What is the target? It is an SMI1/KNR4 family protein from Bacteroidota, and the chain shown may be only one domain of it.

Target sequence: MCFAVYIGTNEEQEIGEFVPEKTDIYFEHLTEEELEGLRPKFSNPYLYYVGSDTGCSCGLQFDSKNYNDPNEEINKKSPKRFLEFINQQTLKENLEFYCCWEGDWNDPIEEKIEIDIRTISLDKNYFGLKERQFILFKKQEKPLANKT

What is the binder? It is a 72-residue minibinder: two long helices joined by a short loop around residue 37.

Starting design, the first reference: PTLREELAQALRRLIAFLEQQAVELQRLRQRFRQRGFSPGRQRAVLRRFLRHTRFQFQKQVQIIIRIIERHQ

Here is the predicted structure of the unmutated complex.
């Protein structure tokens, strides 16, 4: 059973398909069934499914304890690209993120958290996918240390 | 490692993946019954599952191709 990751953005994103050896992440439009359950969860106007180089959202995960394992190097590409995407988006605006099991689109949000993407890294604390978790990635407004 | 060793390892991983996906399909069908998914929702979930299976399969085939290319 696969997790599904969805994002909400304020600007349209380019839709893509998996291309072997070239695709790290890609965005898809939601089906009518997905929109029915997911639209009310997001405040941003543009919603997308996020896929990875495994053909599903599960490849967006990475366990930071495996950072130095040579056998896990191939598994860093999609998570790294996804972090880069979130970082670029949050330079100018908030980014909304939601994870659920495939088909559970109508289930209520179980947890909402806010994250400054600058505190997340592959080698220390990369987040795992968690069922019914909504994450608001906050717009970057000030230095991480010593606010203001 | 030799070509034979790398290919054998990659093929075992591919077979294990396909066996896992067969088990996951059975779990999905049980979940559809337990959660009472409509036929339309079942089809949407199955379409996504099969597409994800195809993408993961294609990724593993690319690994095999790269193994062969490295030993040429």
């Amino acid at each position: 059973m696969c997790f599904a990751v969805y994002i909400g953005t304020n600007e349209e994103q380019e839709i893509g398909e998996f291309v072997p050896e070239k695709t790290d992440i890609y965005f898809e439009h939601l089906t009518e069934e997905e929109l029915e359950g997911l639209r009310p969860k997001f405040s941003n106007p543009y919603l997308y499914y996020v896929g990875s180089d495994t053909g599903c959202s599960c490849g967006l995960q990475f366990d930071s304890k495996n950072y130095n394992d040579p056998n896990e190097e191939i598994n860093k590409k999609s998570p790294k690209r996804f972090l880069e995407f979130i970082n670029q988006q949050t330079l100018k605006e908030n980014l909304e993120f939601y994870c659920c099991w495939e088909g559970d689109w109508n289930d209520p949000i179980e947890e909402k958290i806010e994250i400054d993407i600058r505190t997340i890294s592959l080698d220390k604390n990369y987040f795992g996918l968690k069922e019914r978790q909504f994450i608001l990635f906050k717009k970057q407004e000030k230095p991480l240390a010593n606010k203001t | 490692p030799t070509l034979r060793e790398e290919l054998a390892q990659a093929l075992r991983r591919l077979i294990a993946f396909l066996e896992q996906q067969a088990v996951e399909l059975q779990r999905l069908r049980q979940r559809f019954r337990q959660r009472g998914f409509s036929p339309g929702r079942q089809r949407a979930v199955l379409r996504r599952f099969l597409r994800h299976t195809r993408f993961q399969f294609q990724k593993q085939v690319q690994i095999i191709i790269r193994i062969i290319e490295r030993h040429q």

What does the site look like? It mixes acidic and greasy patches. Glu28, Glu33, Glu34, Asp69, Glu72, Asp104 and Asp107 supply negative charge, while Met1, Cys2, Phe18, Pro20, Tyr49, Ile74, Trp101 and Trp105 offer hydrophobic or aromatic surface. The strand and loop around Thr54, Gly55 and Cys56 lie between them.

How are the mutants judged? Every structure and every binding effect here is computed by a model; none is measured. Each mutant is compared with the reference, the best design so far, and replaces it only if predicted to be better.

What happens with Phe37Gln + Lys59Gln? In the reference, the binder's Phe37, in the loop, lies against the target's Gly103, and Lys59, on helix 2, makes only slight contact with Phe18 and Asp53.

Prediction: the pair is predicted to be very harmful, and the reference stays. The model finds no placement it trusts, so there are no new contacts to read. Both substitutions add polar, uncharged side chains, but the pair cannot show which one matters.

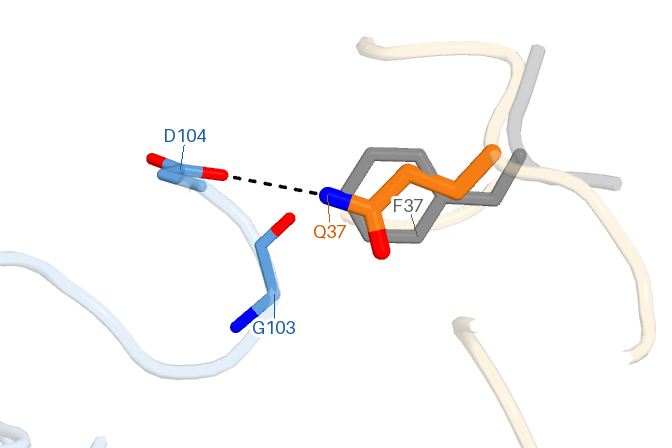
Phe37Gln near the target's Gly103 and Asp104, with the old side chain in gray, the new one in orange and the target's residues in blue. Dashes in these pictures mark polar contacts in a single prediction; the text counts only contacts that most of the models share.

What does Lys59Arg do alone? It starts from the same light contact with the target's Phe18 and Asp53.

Prediction: this substitution is predicted to be harmless, neither gain nor loss, and the reference stays. Arg59 now rests on the target's Ile74. The positive charge is preserved, which may be why little changes.

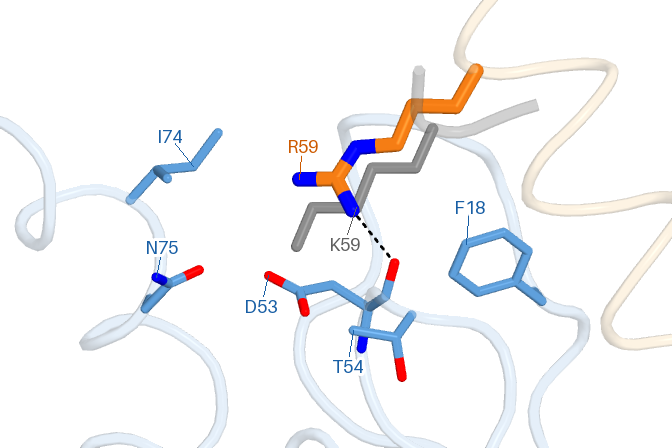
Lys59Arg, shown with the target's Phe18, Asp53, Thr54, Ile74 and Asn75.

What if the charge is reversed with Arg66Glu? The binder's Arg66, late in helix 2, packs against the target's Glu21 and forms a salt bridge with it.

Prediction: this too is predicted to be essentially neutral, so the reference is kept. Glu66 sits near Glu21, like charge facing like charge. That ought to cost something; the contacts don't explain why it doesn't.

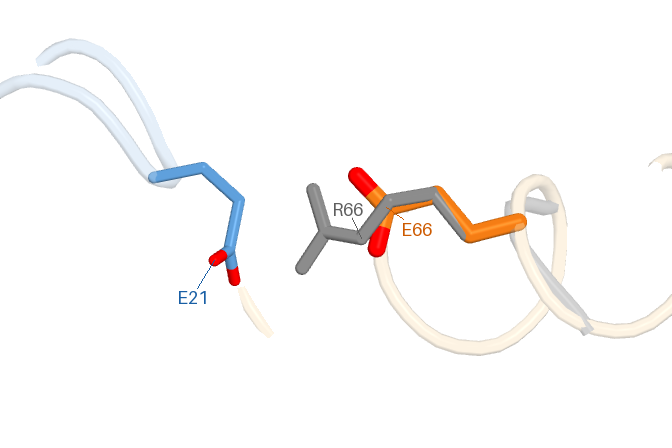
Arg66Glu beside the target's Glu21, with the old binder laid onto the new pose.

How does Arg48Asn + Ile63Phe fare? Arg48, on helix 2, forms salt bridges with the target's Glu34 and Glu102 and packs on Tyr49 and Glu102. Ile63 has no steady target contact.

Prediction: the mutant is computed to be strongly unfavorable, and the reference remains. No reliable pose emerges. Asn48 cannot supply arginine's positive charge, a plausible part of the problem, though the larger Phe63 may contribute too.

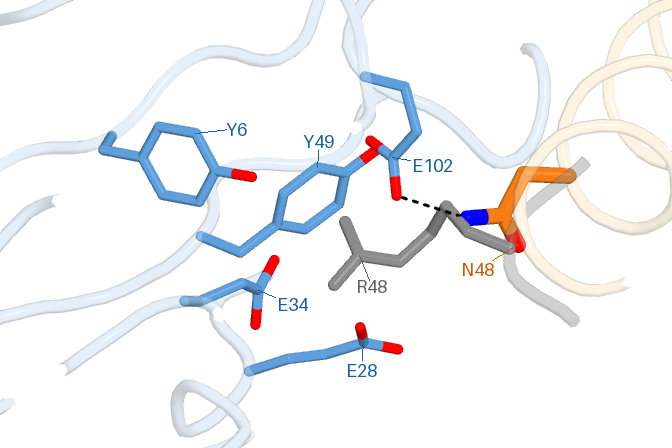
Arg48Asn, with the target's Tyr6, Glu28, Glu34, Tyr49 and Glu102.

What does Arg51Asn change? The binder's Arg51, mid-helix 2, holds a salt bridge with the target's Glu28.

Prediction: the substitution is predicted to improve binding by a large margin, and it becomes the new reference. Asn51 packs on Gly55 and the whole pose shifts. The binder's Arg13 gains salt bridges with Asp69 and Glu72, and Arg48 reaches Cys56, while Ala44 and Val45 leave Trp105. A shorter, uncharged side chain may let the helix settle differently here, outweighing the lost salt bridge.

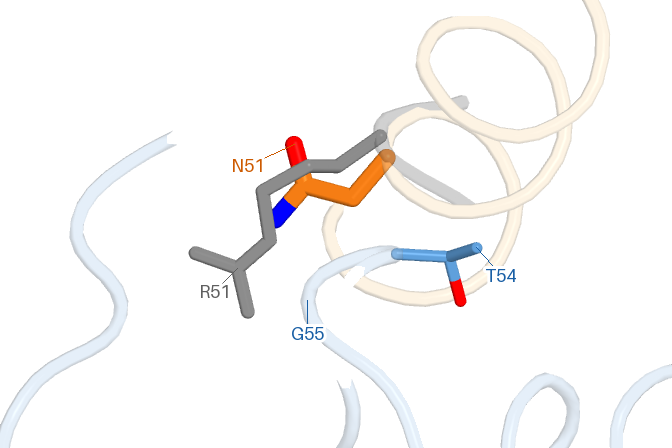
Arg51Asn near the target's Thr54 and Gly55, with the old binder laid onto the new pose.

Can Arg31Lys stand in on helix 1? In the new reference, Arg31 makes a salt bridge with the target's Asp104.

Prediction: the modelled interaction is neither stronger nor weaker, so the reference stands. Lys31 forms the same salt bridge, and keeping the charge probably suffices.

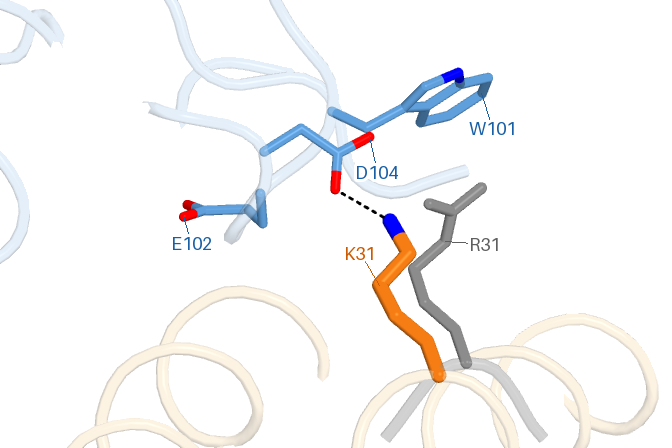
Arg31Lys, with the target's Trp101, Glu102 and Asp104.

What follows from Asn51Phe + His52Leu + Phe55Tyr + Ile67Leu, all on helix 2? Asn51 packs on the target's Gly55. His52 hydrogen-bonds with Thr54, including backbone to backbone, and packs on Thr54, Cys56 and Cys58. Phe55 covers Phe18, Pro20 and Thr54, and Ile67 covers Asn71.

Prediction: the mutant is predicted to be very harmful and is dropped. Phe51 moves to Phe18, Leu52 touches Gly55 and Cys56, Tyr55 loses Thr54, and Leu67 has no steady partner. The pose shifts again, Arg13 losing both salt bridges while Ala44 and Val45 regain Trp105. Bulk at position 51 may be one cause, but four changes at once leave the blame open.

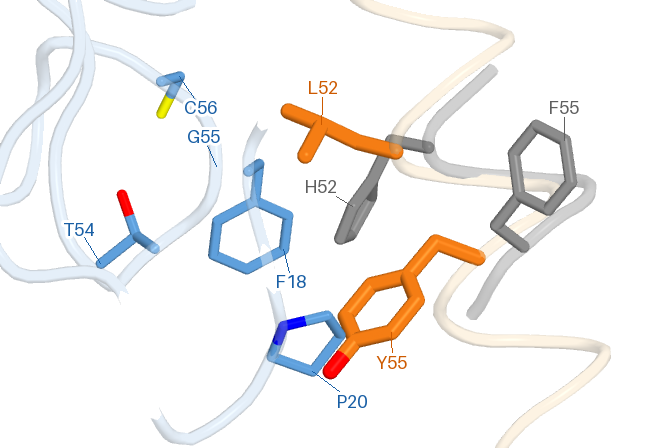
His52Leu and Phe55Tyr around the target's Phe18, Pro20, Thr54, Gly55 and Cys56, with the old binder laid onto the new pose.

What about Arg13Thr + His52Leu? Arg13, on helix 1, bridges the target's Asp69 and Glu72; His52 makes the hydrogen bonds and packing just described.

Prediction: binding is predicted to be badly impaired, and the reference is unchanged. Thr13 touches nothing steadily. Leu52 keeps its packing and adds Cys2, but loses the hydrogen bonds with Thr54. Phe55 also leaves Phe18 and Pro20. Losing Arg13's charge beside two acids is a likely cost, though not separable from the change at 52.

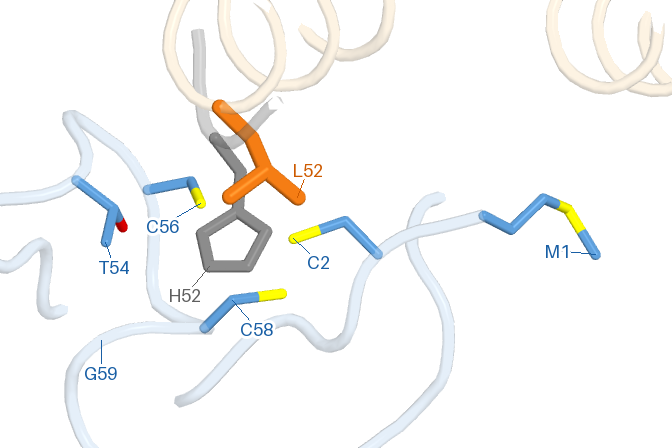
His52Leu, with the target's Met1, Cys2, Thr54, Cys56, Cys58 and Gly59.

What does Asn51Ser + His52Phe do? The same two helix 2 positions are involved: Asn51 on the target's Gly55, and His52 on Thr54, Cys56 and Cys58.

Prediction: the pair is computed to be favorable, a plain gain, and both substitutions enter the reference. Ser51 hydrogen-bonds to the backbone of Thr54. Phe52 gives up histidine's hydrogen bonds but keeps all its packing. Lys59 gains a hydrogen bond to Asn75, whereas Arg13 loses its salt bridges. A hydrophobic ring may suit this patch, but the pair does not isolate either change.

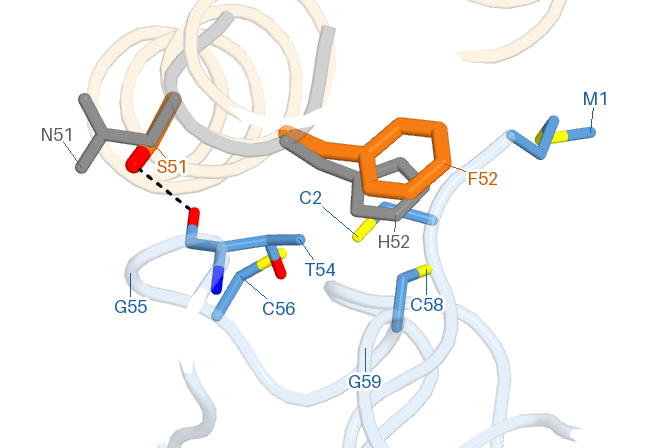
His52Phe and Asn51Ser among the target's Met1, Cys2, Thr54, Gly55, Cys56, Cys58 and Gly59.

How does Arg35Lys + Phe55Gln behave? Arg35, at the end of helix 1, forms salt bridges with the target's Asp104 and Asp107. Phe55 packs on Phe18, Pro20 and Thr54.

Prediction: the pair is predicted to be harmful, and the reference holds. Lys35 retains both salt bridges, while Gln55 keeps Phe18 and Thr54 but loses Pro20. Replacing an aromatic ring with a polar chain on a greasy patch is the likelier weakness, though this remains an inference.

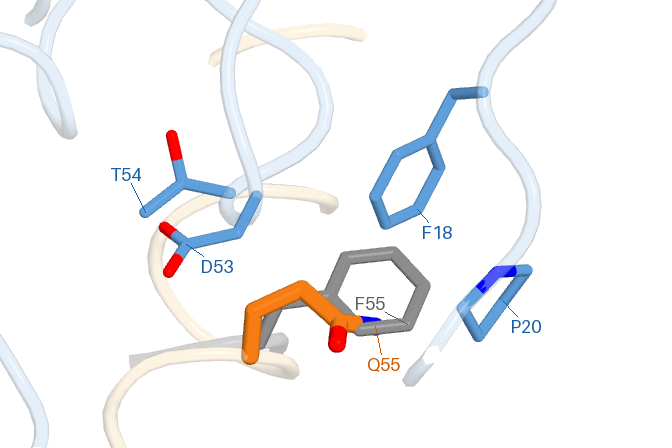
Phe55Gln, with the target's Phe18, Pro20, Asp53 and Thr54.

What if position 31 is cut back with Arg31Ala? Arg31 now packs on the target's Met1 as well as bridging Asp104.

Prediction: the modelled interaction gets weaker, and the reference stays. Ala31 has no steady contact. Nearby, Glu24 loses its hydrogen bond to the backbone of Met1, and Arg41 its salt bridge with Glu33. Alanine is too short and nonpolar to replace the link to Asp104, a reasonable explanation.

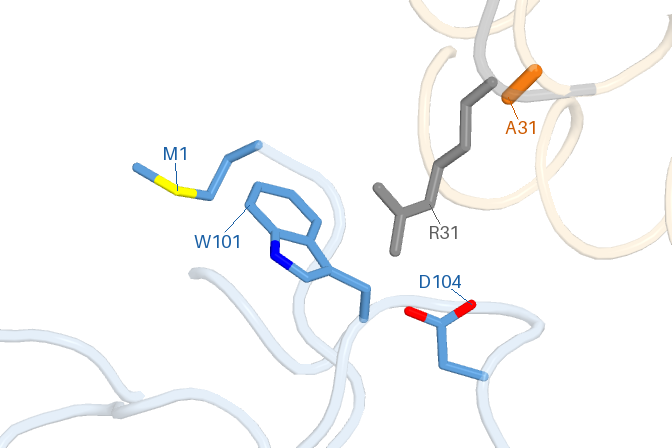
Arg31Ala near the target's Met1, Trp101 and Asp104.

What becomes of Phe37Tyr + Val45Glu + Phe52Gln + Ile63Met? Phe37 packs on the target's Gly103, Val45 on Glu102, Phe52 on Thr54, Cys56 and Cys58, and Ile63 on Asn71 and Ile74.

Prediction: the mutant is predicted to be very harmful and is set aside. The model offers no pose worth trusting. Glu45 would place a negative charge near Glu102, and Gln52 removes an aromatic ring; either might hurt, but nothing here isolates them.

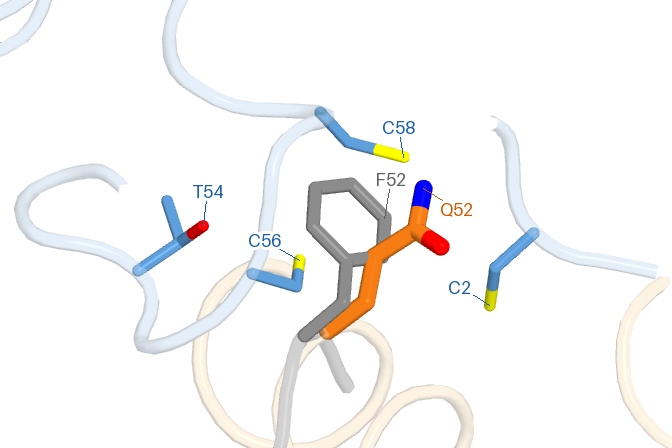
Phe52Gln, with the target's Cys2, Thr54, Cys56 and Cys58.

Does trimming one side chain with Ile63Val matter? Ile63, on helix 2, packs on the target's Asn71 and Ile74.

Prediction: the substitution is predicted to be harmless, with no real change, and the reference remains. Val63 keeps Asn71 but loses Ile74, while Arg13 gains a salt bridge with Asp69. The side chain is still hydrophobic and only slightly smaller, which may explain the tolerance.

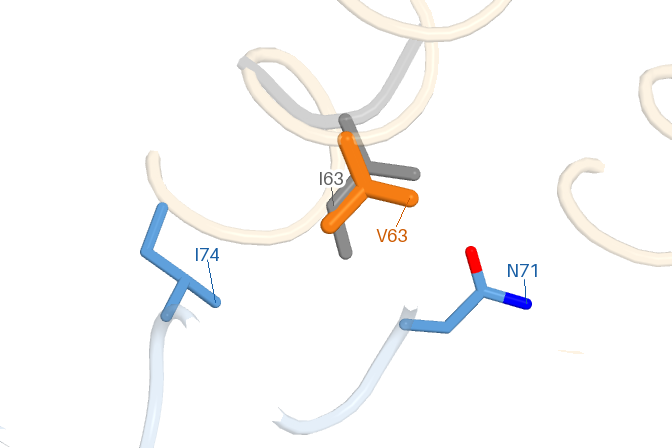
Ile63Val beside the target's Asn71 and Ile74.

What does Arg41Ser + Phe55Gln do? Arg41, at the start of helix 2, packs on the target's Glu33, Gly103 and Trp105, forms a salt bridge with Glu33 and hydrogen-bonds to the backbone of Gly103. Phe55 packs on Phe18, Pro20 and Thr54.

Prediction: the pair is computed to be unfavorable, and the reference is kept. Ser41 hydrogen-bonds to Thr31 and Glu33 and still packs on Trp105, but has no charge for a salt bridge. Gln55 again loses Pro20. Either loss could contribute.

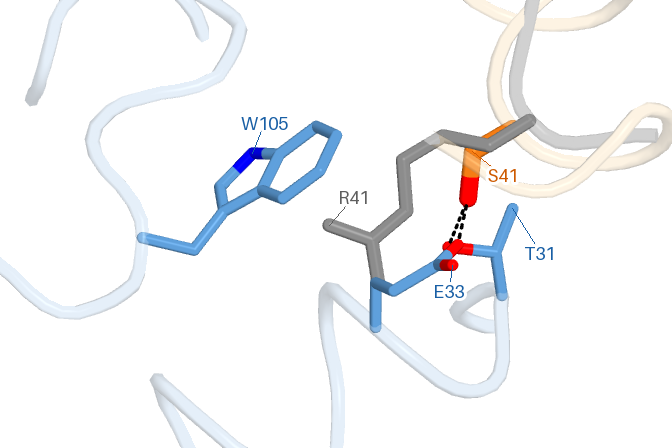
Arg41Ser with the target's Thr31, Glu33 and Trp105, the old binder laid onto the new pose.

And Phe37Met + Ile63Arg? Phe37 packs on the target's Gly103, and Ile63 on Asn71 and Ile74.

Prediction: binding is predicted to be impaired, so the reference stands. Met37 makes only faint contact with Glu102. Arg63 keeps its packing and adds a hydrogen bond to Asn71, so its own contacts don't account for the loss. The weakened loop contact may, although Leu28 and Arg31 also leave Met1.

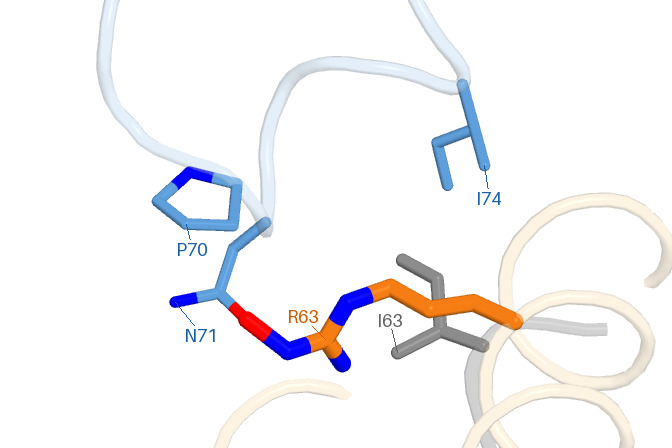
Ile63Arg, with the target's Pro70, Asn71 and Ile74.

Can Arg41Lys replace the arginine by itself? The starting contacts are those with the target's Glu33, Gly103 and Trp105.

Prediction: this is predicted to be neutral, and the reference does not change. Lys41 retains the salt bridge with Glu33, the hydrogen bond to Gly103's backbone, and packing on Gly103 and Trp105. A preserved positive charge is the simplest reason.

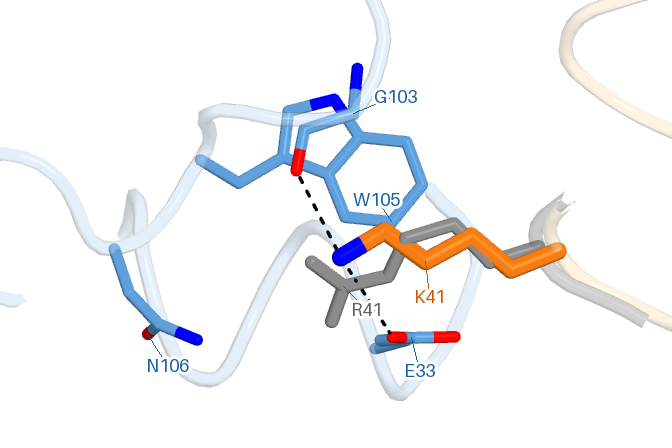
Arg41Lys among the target's Glu33, Gly103, Trp105 and Asn106.

What happens with Arg13Val + Arg31Lys on helix 1? Arg13 now hydrogen-bonds to and packs on the target's Asn71; Arg31 packs on Met1 and bridges Asp104.

Prediction: the pair is computed to be highly unfavorable, and the reference survives. Val13 loses all steady contact. Lys31 keeps the salt bridge and adds a hydrogen bond to the backbone of Glu102, but leaves Met1. Since Lys31 was neutral alone in an earlier reference, suspicion falls on the nonpolar Val13, without proof.

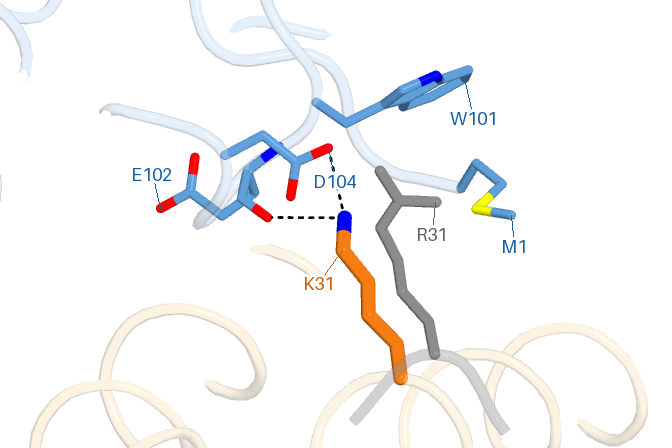
Arg31Lys, with the target's Met1, Trp101, Glu102 and Asp104.

How does Arg48His do alone? Arg48 forms salt bridges with the target's Glu28, Glu34 and Glu102 and packs on Tyr49, Cys56 and Glu102.

Prediction: the substitution is predicted to be very harmful, and the reference stays. His48 keeps the packing and a hydrogen bond to Glu102, but the salt bridges vanish. Histidine is shorter and usually mostly uncharged near neutral pH, so it is probably a poor match for three acids.

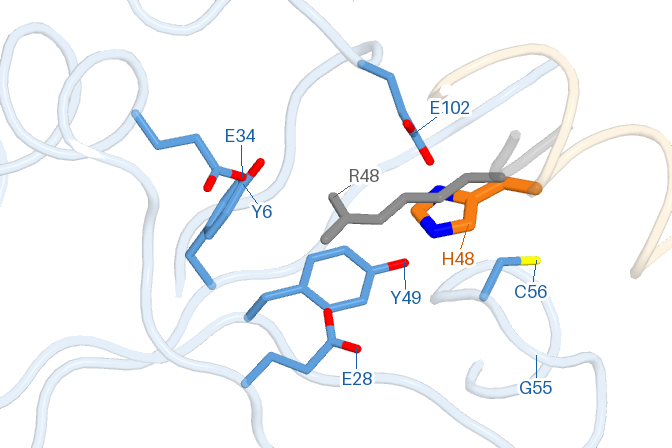
Arg48His with the target's Tyr6, Glu28, Glu34, Tyr49, Gly55, Cys56 and Glu102.

What does Glu24Asp + Arg31Asn + Val45Ile + Gln62Met bring? Glu24 hydrogen-bonds to the backbone of the target's Met1, Arg31 packs on Met1 and bridges Asp104, Val45 packs on Glu102, and Gln62 on Ile74.

Prediction: the mutant is predicted to be helpful, a plain improvement, and all four substitutions join the reference. Asp24 keeps its hydrogen bond and adds Trp101; Asn31 hydrogen-bonds to Asp104; Ile45 adds Trp105; Met62 stays on Ile74. Arg13 recovers salt bridges with Asp69 and Glu72, although Arg41 loses Gly103. More hydrophobic surface at 45 and 62 may help, but the credit is shared.

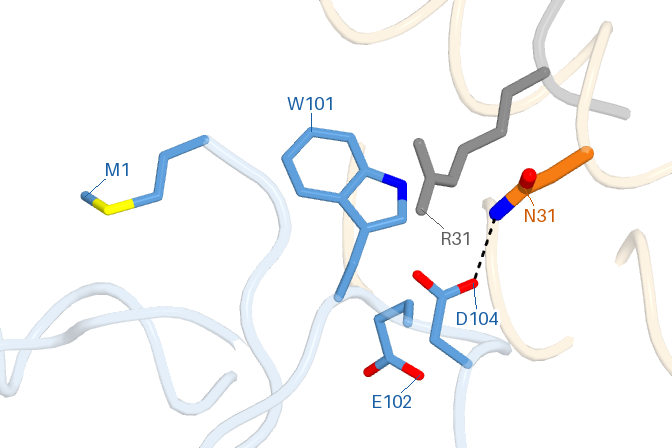
Arg31Asn near the target's Met1, Trp101, Glu102 and Asp104.

Which design ends up best? It is this last reference, which carries Glu24Asp, Arg31Asn, Val45Ile, Arg51Ser, His52Phe and Gln62Met relative to the start. It is predicted to be far better than the starting design, with a confidently modelled interface.

Final design: PTLREELAQALRRLIAFLEQQAVDLQRLRQNFRQRGFSPGRQRAILRRFLSFTRFQFQKQVMIIIRIIERHQ

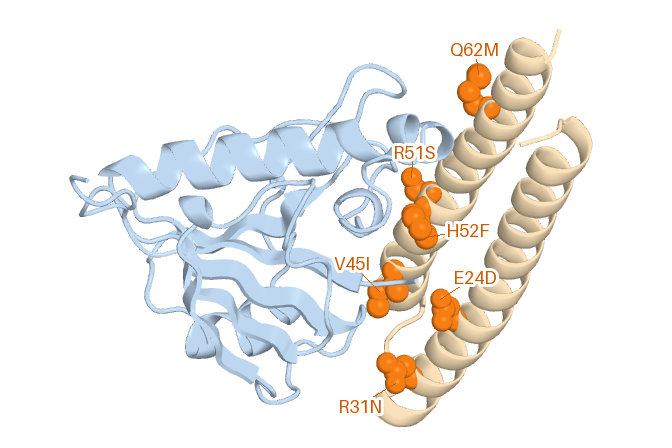
The whole final complex, target in pale blue and binder in pale orange, with the side chains that differ from the start as orange spheres.

What does this target want from a binder? The predictions favor positive charge facing its acids. Arg48 is the clearest case: histidine alone is very harmful, and asparagine fails in a pair. Position 41 accepts lysine, while serine appears only in a harmful pair. Arg13 looks valuable, since both uncharged replacements sit in very harmful pairs. Position 31 needs a polar link to Asp104: lysine is neutral alone, alanine is harmful, and asparagine belongs to a helpful set.

Where should the binder be greasy? Phe55 suits Phe18 and Pro20, and glutamine there occurs in two harmful pairs. Phe52 suits the Thr54, Cys56 and Cys58 patch, though its benefit was never isolated. Phe37 is best left alone, as every mutant changing it does worse, always with other substitutions present. Position 63 accepts valine; isoleucine at 45 and methionine at 62 come with the final gain.

What should be avoided? At position 51, arginine is much worse than asparagine; serine arrives in a helpful pair, and bulky phenylalanine in a very harmful set. Small and polar is the safer choice. Charge alone is no guide everywhere: Arg66 could be reversed without predicted cost in the starting design. The predictions favor keeping arginine among the acids, rings on the greasy patches, and little bulk beside Thr54 and Gly55.